# Side-chain requirements of a minibinder against the ribonuclease P protein component

The target is the protein component of ribonuclease P, the enzyme that trims the 5′ leader from precursor tRNA. The site considered here spans helices, strands and loops, and combines many arginines and lysines with a few nonpolar side chains.

Target sequence: MLARDHRITRGAEYKAVVRGGSRCAAVHTVTYVVATSEDRPPRFGFIVSKQVGTAVTRNTVRRRLKAVCAEALPQVRSGADVVIRALPTAASADFAQLRAEVTRCLARRAAA

Starting minibinder, 80 residues: MTEAERREERREEIAEQQMDSYYNAAYEAAREFIRRNGAKSKAGARRVLREGQAVMRRVMEEGFDIMEEFERQLDEEEEQ

A model of the two together, with the target as the first chain:
């Protein structure tokens, strides 16, 4: 479970990451990272749009990505803001597939 | 849960819904652009894909402007 201080809550924060972040594209996801020098917990946001599927499917994918990020927290640098966008294929991915590609992108772009 | 915590959760939900919505609109606009402008050569196809990505970026920028105005209005309401 991803605690509140690790969640992006404002549109301006999403904008900063999507516009200015480094991009890591994978099979099921695209990860955007802005690394700052701030001494604060990393924060995560999620984009799971209608191309992924029904509301139930989108909620499942979003929940899985949140869980992946909660697991990955110790490996993510302080001050990072991360947005993860699900691609349409994410609907058919299992948890291990999502974990593998998201953690690889975080290791590349947001390593502690 | 405090009132400030409830407000922040509502803000997060709104931002998520807006991002999902705007990304869907951007994706559909890019798909339509690519469909209308399909190319027969490799070079033409790459150009059309680049231009489709630019369409997506433009739609997302408009969405960001709308999000910022909406958040400004919510900030004003919460301060009253």
């Amino acid at each position: 479970m991803l605690a509140r201080d690790h969640r992006i809550t404002r549109g301006a924060e999403y904008k900063a990451v999507v516009r200015g972040g480094s991009r890591c594209a994978a099979v099921h996801t695209v990860t955007y990272v802005v690394a700052t020098s701030e001494d604060r917990p990393p924060r995560f946001g999620f984009i799971v749009s209608k191309q992924v599927g029904t509301a139930v499917t989108r909620n499942t994918v979003r929940r899985r990505l949140k869980a992946v990020c909660a697991e990955a927290l110790p490996q993510v640098r302080s001050g990072a803001d991360v947005v993860i966008r699900a691609l349409p294929t994410a609907a058919s991915a299992d948890f291990a597939q999502l974990r593998a590609e998201v953690t690889r992108c975080l290791a590349r772009r947001a390593a502690a | 849960m405090t009132e400030a915590e409830r407000r922040e959760e509502r803000r997060e939900e709104i931002a998520e819904q807006q991002m999902d919505s705007y990304y869907n609109a951007a994706y559909e606009a890019a798909r339509e652009f690519i469909r209308r402008n399909g190319a027969k050569s490799k070079a033409g196809a790459r150009r059309v894909l680049r231009e489709g990505q630019a369409v997506m970026r433009r739609v997302m920028e408009e969405g960001f402007d709308i999000m910022e105005e909406f958040e400004r209005q919510l900030d004003e309401e919460e301060e009253q």

Binder helix 1 runs from target R4, R7, T9 and R10, past Y14, I47 and R62, to K50 and Q51. Binder helix 2 lies along the target segment from R10 to R19. All structures and outcomes come from computational prediction, and binding has not been measured. Each design modifies the current lead, meaning the best design so far, which at first is the starting sequence.

## The centre and flanks of helix 1

M19A is predicted to impair binding severely. Binder M19, midway along helix 1, rests against target Y14 and I47, and with alanine no reliable complex emerges. A methyl group is probably too short to reach these residues, leaving a gap in the middle of the interface.

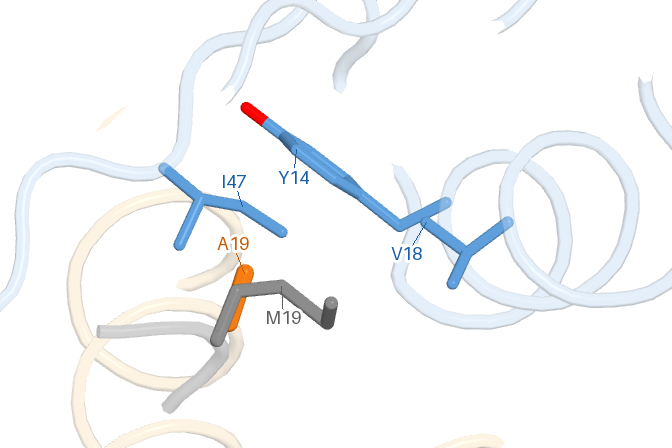
M19A beside target Y14, V18 and I47, with the old side chain in gray, the new one in orange and target residues in blue. These views use one predicted model apiece and draw its polar contacts as dashes; some don't hold up in repeat predictions, and the text doesn't count them.

E8Q+E9D+A15T+N24S leaves predicted affinity about the same. Binder Q8 still touches target T9 but gives up the hydrogen bond to it and the salt bridge to R10. In exchange, binder D9 pairs with target R7 as well as R4, while binder T15 and S24 hydrogen-bond to the target backbone at T9 and K50, respectively. Gains and losses may cancel, and the current lead is retained.

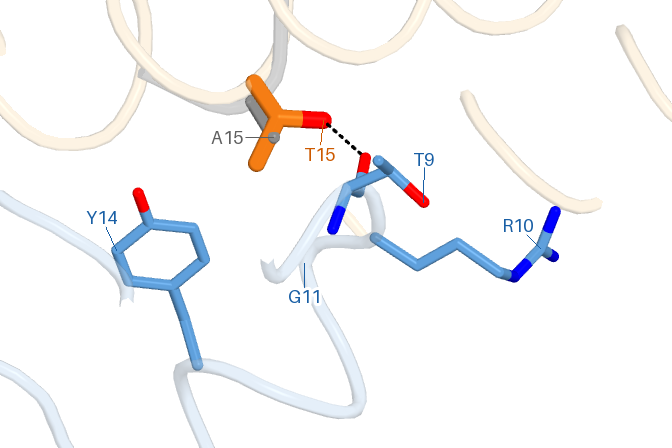
A15T with target T9, R10, G11 and Y14.

E8R alone underperforms in silico. The arginine hydrogen-bonds to the backbone of target R4, but the hydrogen bond to T9 and the salt bridge to R10 disappear. Binder E12 also loses its backbone hydrogen bond with target T9. In this background, reversing a charge beside a basic loop appears to cost more than the new bond returns.

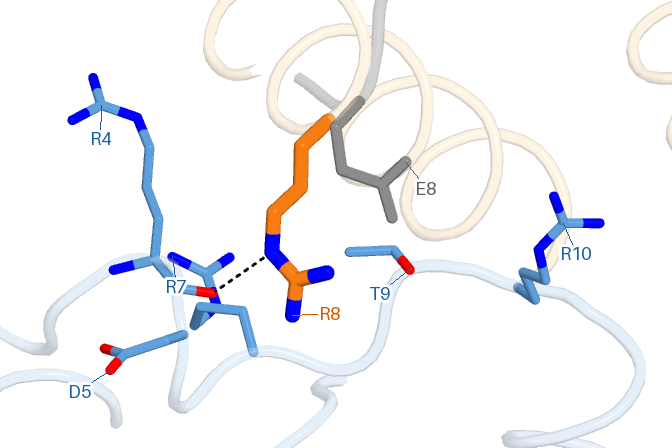
E8R with target R4, R7, T9 and R10.

With E5A+A15Q+E16Q+M19I, predicted affinity falls sharply, and the binder cannot be placed with confidence. In the current lead, E16 forms salt bridges with target R62 and K66, A15 and M19 adjoin target Y14, and E5 touches target R4. Lost charge, crowding at position 15 or a poorly fitting branched residue at 19 could each contribute.

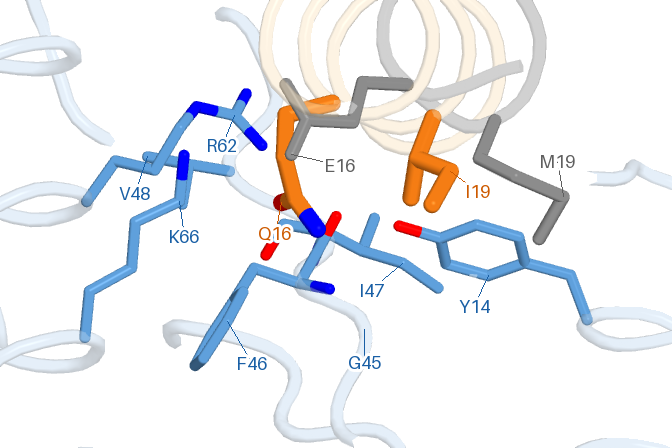
E16Q and M19I overlaid on the earlier pose, with target Y14, I47, R62 and K66.

M19A+Y23Q+F64W+E71D is predicted to bind far more weakly and yields no dependable complex. Besides shortening binder M19, it removes the Y23 ring from target I47 and R85, enlarges the ring facing target K15, V18 and R19, and shortens the acid near target G11. M19A is severely damaging alone, so the result says little about its companions.

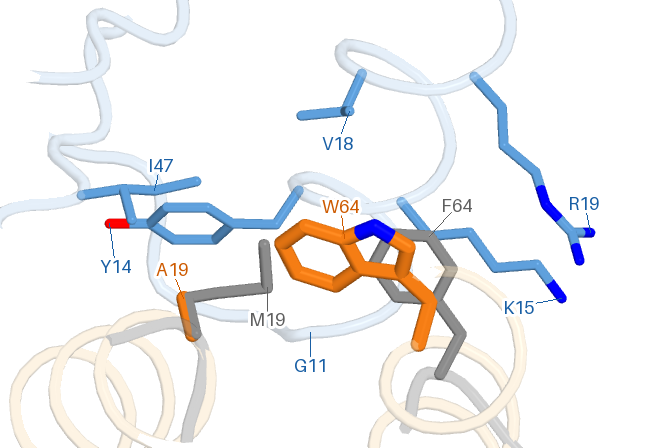
F64W and M19A with target Y14, K15, V18, R19 and I47.

E8R+E9D+N24S+R46E is predicted to improve binding, and all four substitutions pass into the current lead. Binder D9 adds a salt bridge to target R7. Where binder N24 only leans on target K50, S24 hydrogen-bonds to that residue's backbone and, through its own backbone, to Q51. Nearby, binder Y27 gains contacts with target R85 and P88. Binder R8 merely grazes the target, and position 46 makes no lasting contact before or after.

The new bonds from D9 and S24 are a plausible source of the gain, but both also appear in the earlier neutral combination. R46E might help by making the binder more negative overall against a basic target. No single substitution can be credited.

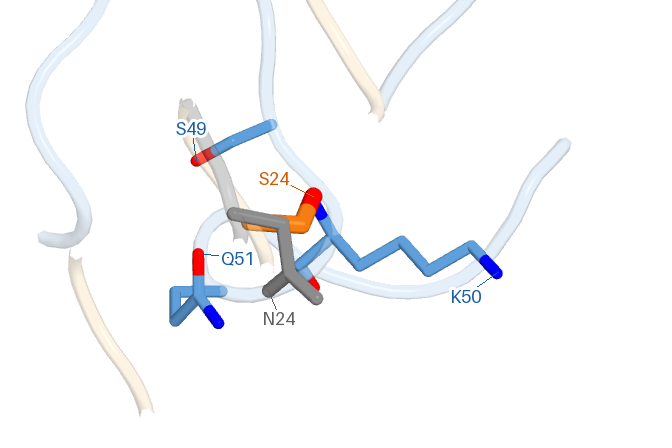
N24S with target S49, K50 and Q51.

## Both helices along the basic surface

E12K+M67E+E68D+E71A greatly underperforms the new current lead in silico, with no well-defined binding mode. Lysine replaces binder E12, the partner of target R7, and alanine removes the carboxylate with which binder E71 bonds to the backbone of target G11 and A12. The other substitutions put a charge beside target G11 and shorten the partner of target K15. Their effects cannot be separated.

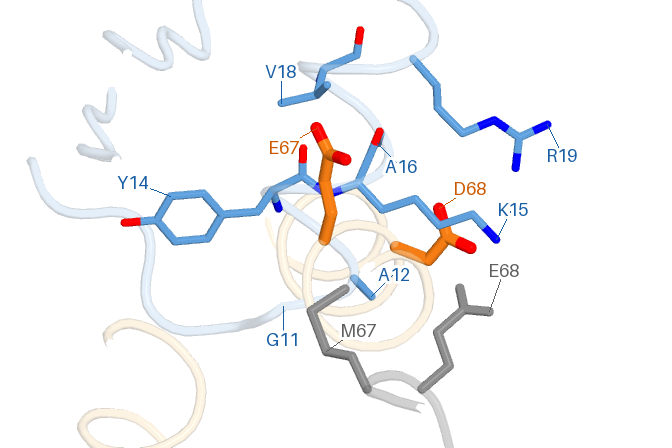
M67E and E68D overlaid on the earlier pose, with target G11, A12, Y14 and K15.

For D9W+R11W+E12D+A15S, predicted affinity drops steeply and the binder's placement becomes uncertain. In the current lead, D9 pairs with target R4 and R7, E12 also pairs with R7, and R11 and A15 lie near target R10. Removing one acid, shortening another and adding bulky rings probably spoils the fit to this loop.

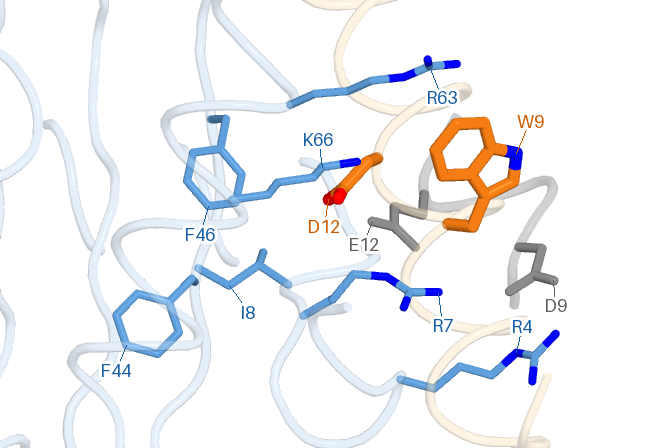
D9W and E12D superimposed on the earlier pose, with target R4, R7, I8 and K66.

R8W+D9E+D20F+F64I is predicted to impair binding greatly, leaving no trustworthy complex. Binder D20 ordinarily hydrogen-bonds to the backbone of target V48 and pairs with R62, and phenylalanine can do neither. Isoleucine at binder position 64 also offers less surface to target K15, V18 and R19. These seem likelier causes than D9E, which restores the starting residue.

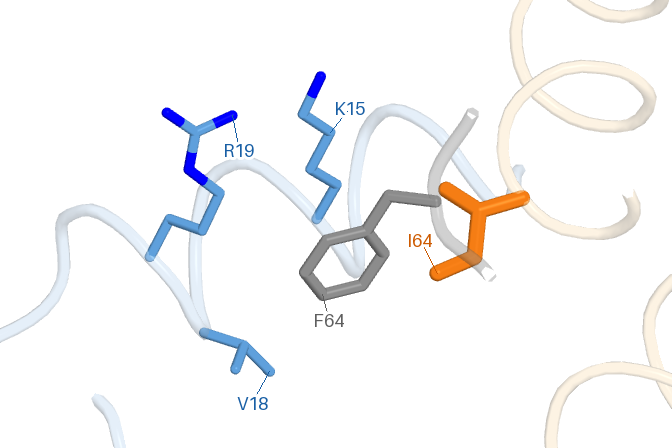
F64I overlaid on the earlier pose, with target K15, V18 and R19.

E5A+Y23F+E68R+D75N is predicted to bind much more weakly. Binder F23 keeps the tyrosine's contacts with target I47 and R85, but A5 scarcely reaches target R4 and N75 loses the salt bridge to target R10. Binder R68 sets a positive charge beside target K15, which now pairs with binder D65. The lost acids are a more likely explanation than the missing hydroxyl, although neither is tested separately.

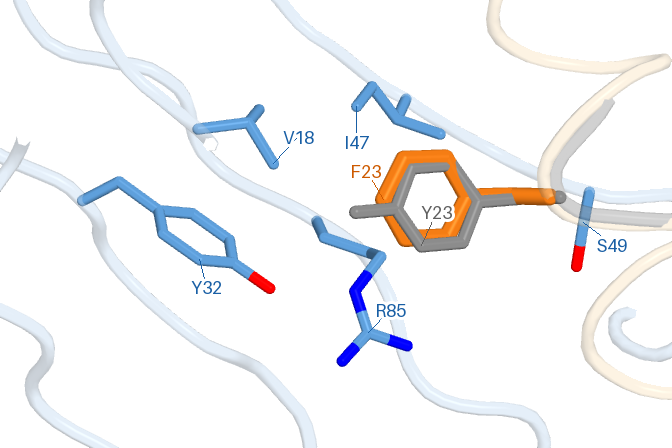
Y23F with target I47, S49 and R85.

## Backbone contacts and the nonpolar patch

E71F lowers predicted affinity drastically, and no bound arrangement is convincing. Binder E71, on helix 2, lies against target R10 and hydrogen-bonds to the backbone of G11 and A12, where a target helix begins. Exposed amides at the start of a helix suit a carboxylate, so the loss probably reflects a ring that cannot cap them.

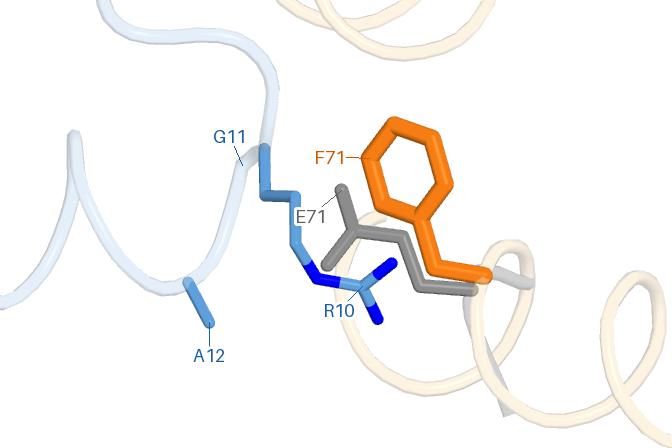
E71F superimposed on the earlier pose, with target R10, G11 and A12.

M19A, now made in the current lead, again underperforms by a wide margin in silico. Without the methionine against target Y14 and I47, the complex is poorly defined. The polar contacts gained on either side apparently cannot compensate for the loss of this central packing.

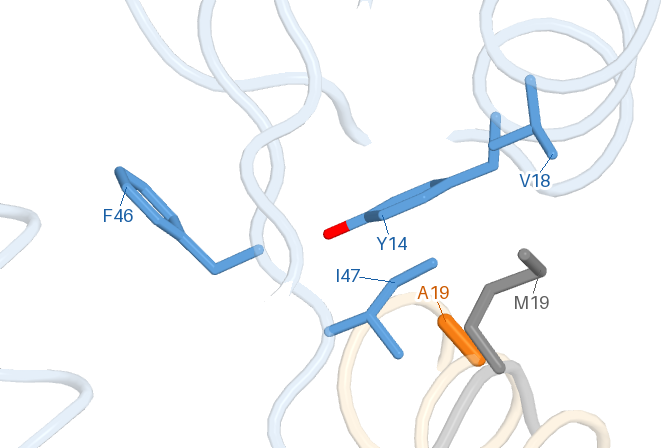
M19A with target Y14, V18, F46 and I47.

S24D is predicted to weaken binding. The aspartate keeps the hydrogen bond to the backbone of target K50 and adds one to S49, but the bond to Q51 is lost, as is that between binder Y27 and target R85. Despite the neighbouring lysine, no salt bridge forms. Local geometry may matter more here than charge.

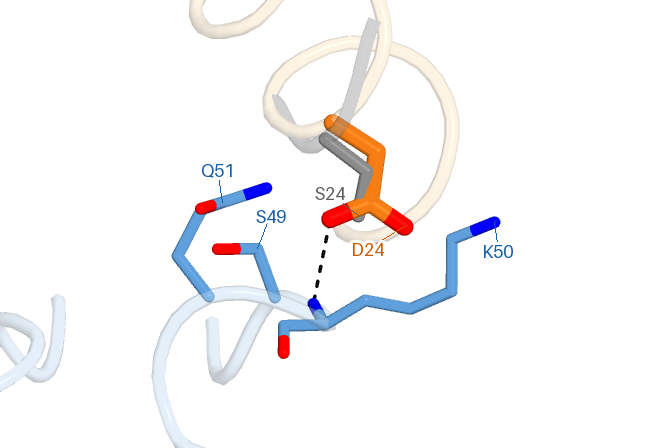
S24D with target S49, K50 and Q51.

With E12I, the binder is predicted to bind far more weakly and has no reliable position on the target. Binder E12 lies against target R7 and T9, forming a salt bridge with the former and a backbone-to-backbone hydrogen bond with the latter. Isoleucine cannot pair with arginine, and its branched, nonpolar shape probably suits this polar loop poorly.

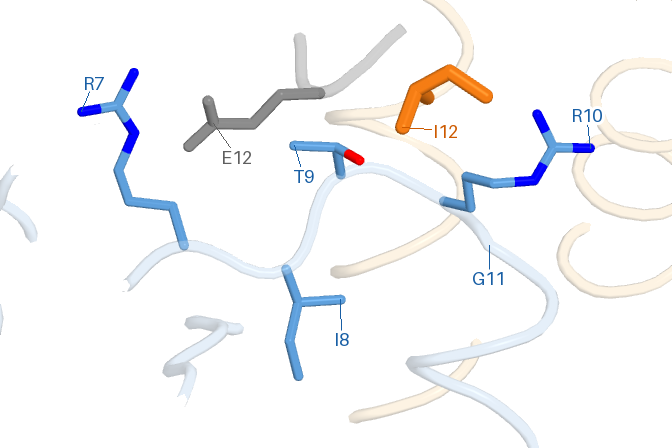
E12I overlaid on the earlier pose, with target R7, I8, T9 and R10.

## The acids facing target R10 and R62

R11W+E16T+F64E+E71D causes a large fall in predicted affinity, and the modelled complex is unreliable. Threonine cannot reproduce the salt bridges from binder E16 to target R62 and K66. Glutamate at binder position 64 might complement target K15 and R19 in charge, but it removes the ring that covers them and V18. Either loss could dominate, and the effects of the substitutions near target R10 are not resolved.

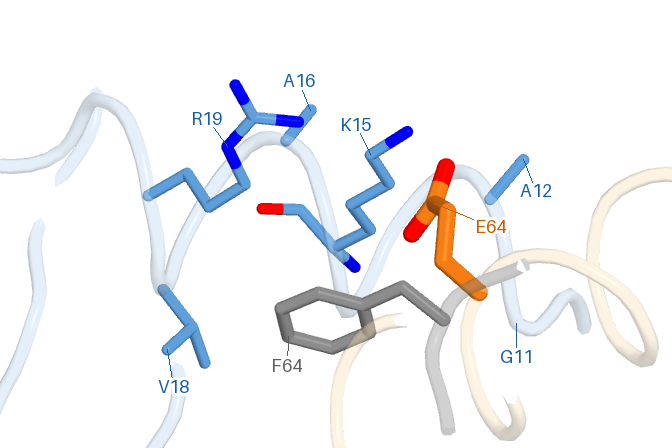
F64E superimposed on the earlier pose, with target K15, V18 and R19.

E71D alone outperforms the current lead in silico and replaces it. The shorter acid still touches target R10 and hydrogen-bonds to the backbone of G11, though no longer to A12. Elsewhere, binder E12 trades its contacts with target T9 for a salt bridge to K66, and binder Y23 reaches target S49. Aspartate may cap the target helix with less flexibility to lose, but these mixed contact changes do not clearly explain the gain. The earlier combinations containing E71D probably suffer from their other substitutions.

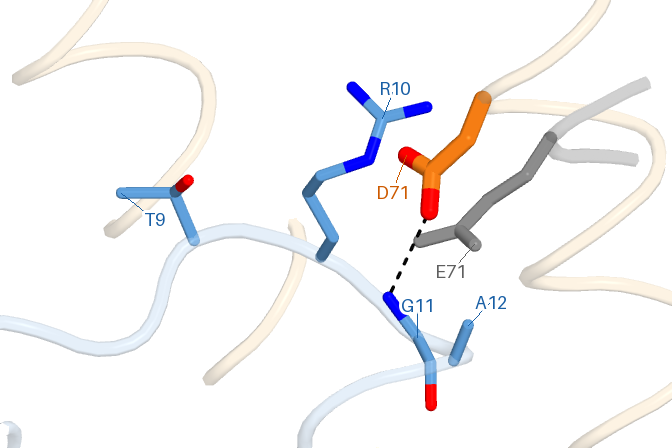
E71D with target T9, R10, G11 and A12.

E5I+E16R+D20A+D75K is predicted to impair binding severely, with no credible complex remaining. It removes the binder acids that face target R4, R10, R62 and K66, along with the hydrogen bond to the backbone of V48. Positive charges at binder positions 16 and 75 would be expected to turn attraction into repulsion, although each substitution's share is unknown.

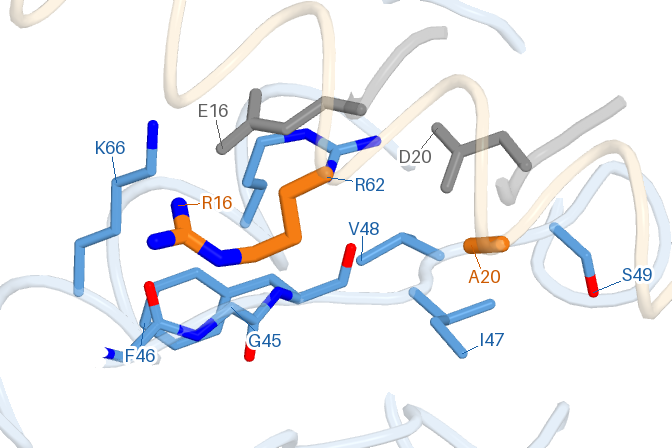
D20A and E16R overlaid on the earlier pose, with target V48, R62 and K66.

## The interface as a whole

The best design carries E8R+E9D+N24S+R46E+E71D and is predicted to bind much more tightly than the starting minibinder.

Final sequence: MTEAERRRDRREEIAEQQMDSYYSAAYEAAREFIRRNGAKSKAGAERVLREGQAVMRRVMEEGFDIMEEFDRQLDEEEEQ

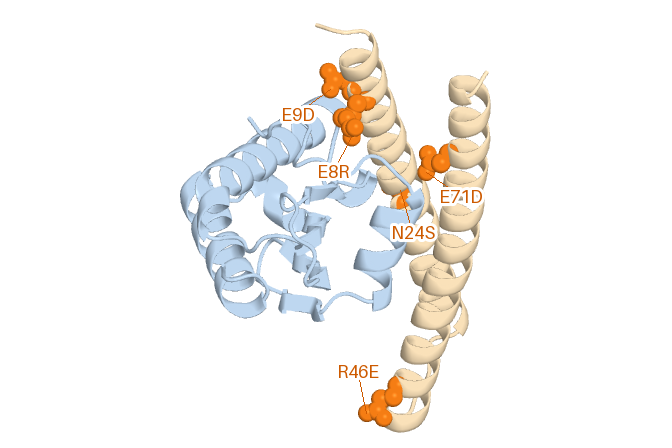
The final complex, with the target in pale blue, the binder in pale orange and side chains that differ from the start as orange spheres.

The predictions favor a nonpolar centre surrounded by well-placed acids, and single substitutions give the firmest evidence. Binder position 19 calls for a long hydrophobic side chain, here methionine, against target Y14 and I47. Position 12 favors glutamate beside target R7, and position 71 an acid at the backbone of target G11, with aspartate preferred to glutamate. At position 24, neutral serine suits the target's K50 region better than aspartate.

Evidence from combined substitutions is less direct. It supports keeping binder D9 against target R4 and R7, binder E16 and D20 around target R62, and binder E68 and D75 opposite target K15 and R10, respectively. It is also consistent with retaining the binder's aromatic Y23 on target I47 and F64 on target V18.

The predictions disfavor truncating binder M19, replacing the acids at 12 or 71 with hydrophobic residues, and reversing charges that face the target's arginines and lysines. Although binder R8 survives in the final sequence, it lowers predicted affinity when introduced alone and should not be read as a preference of this target.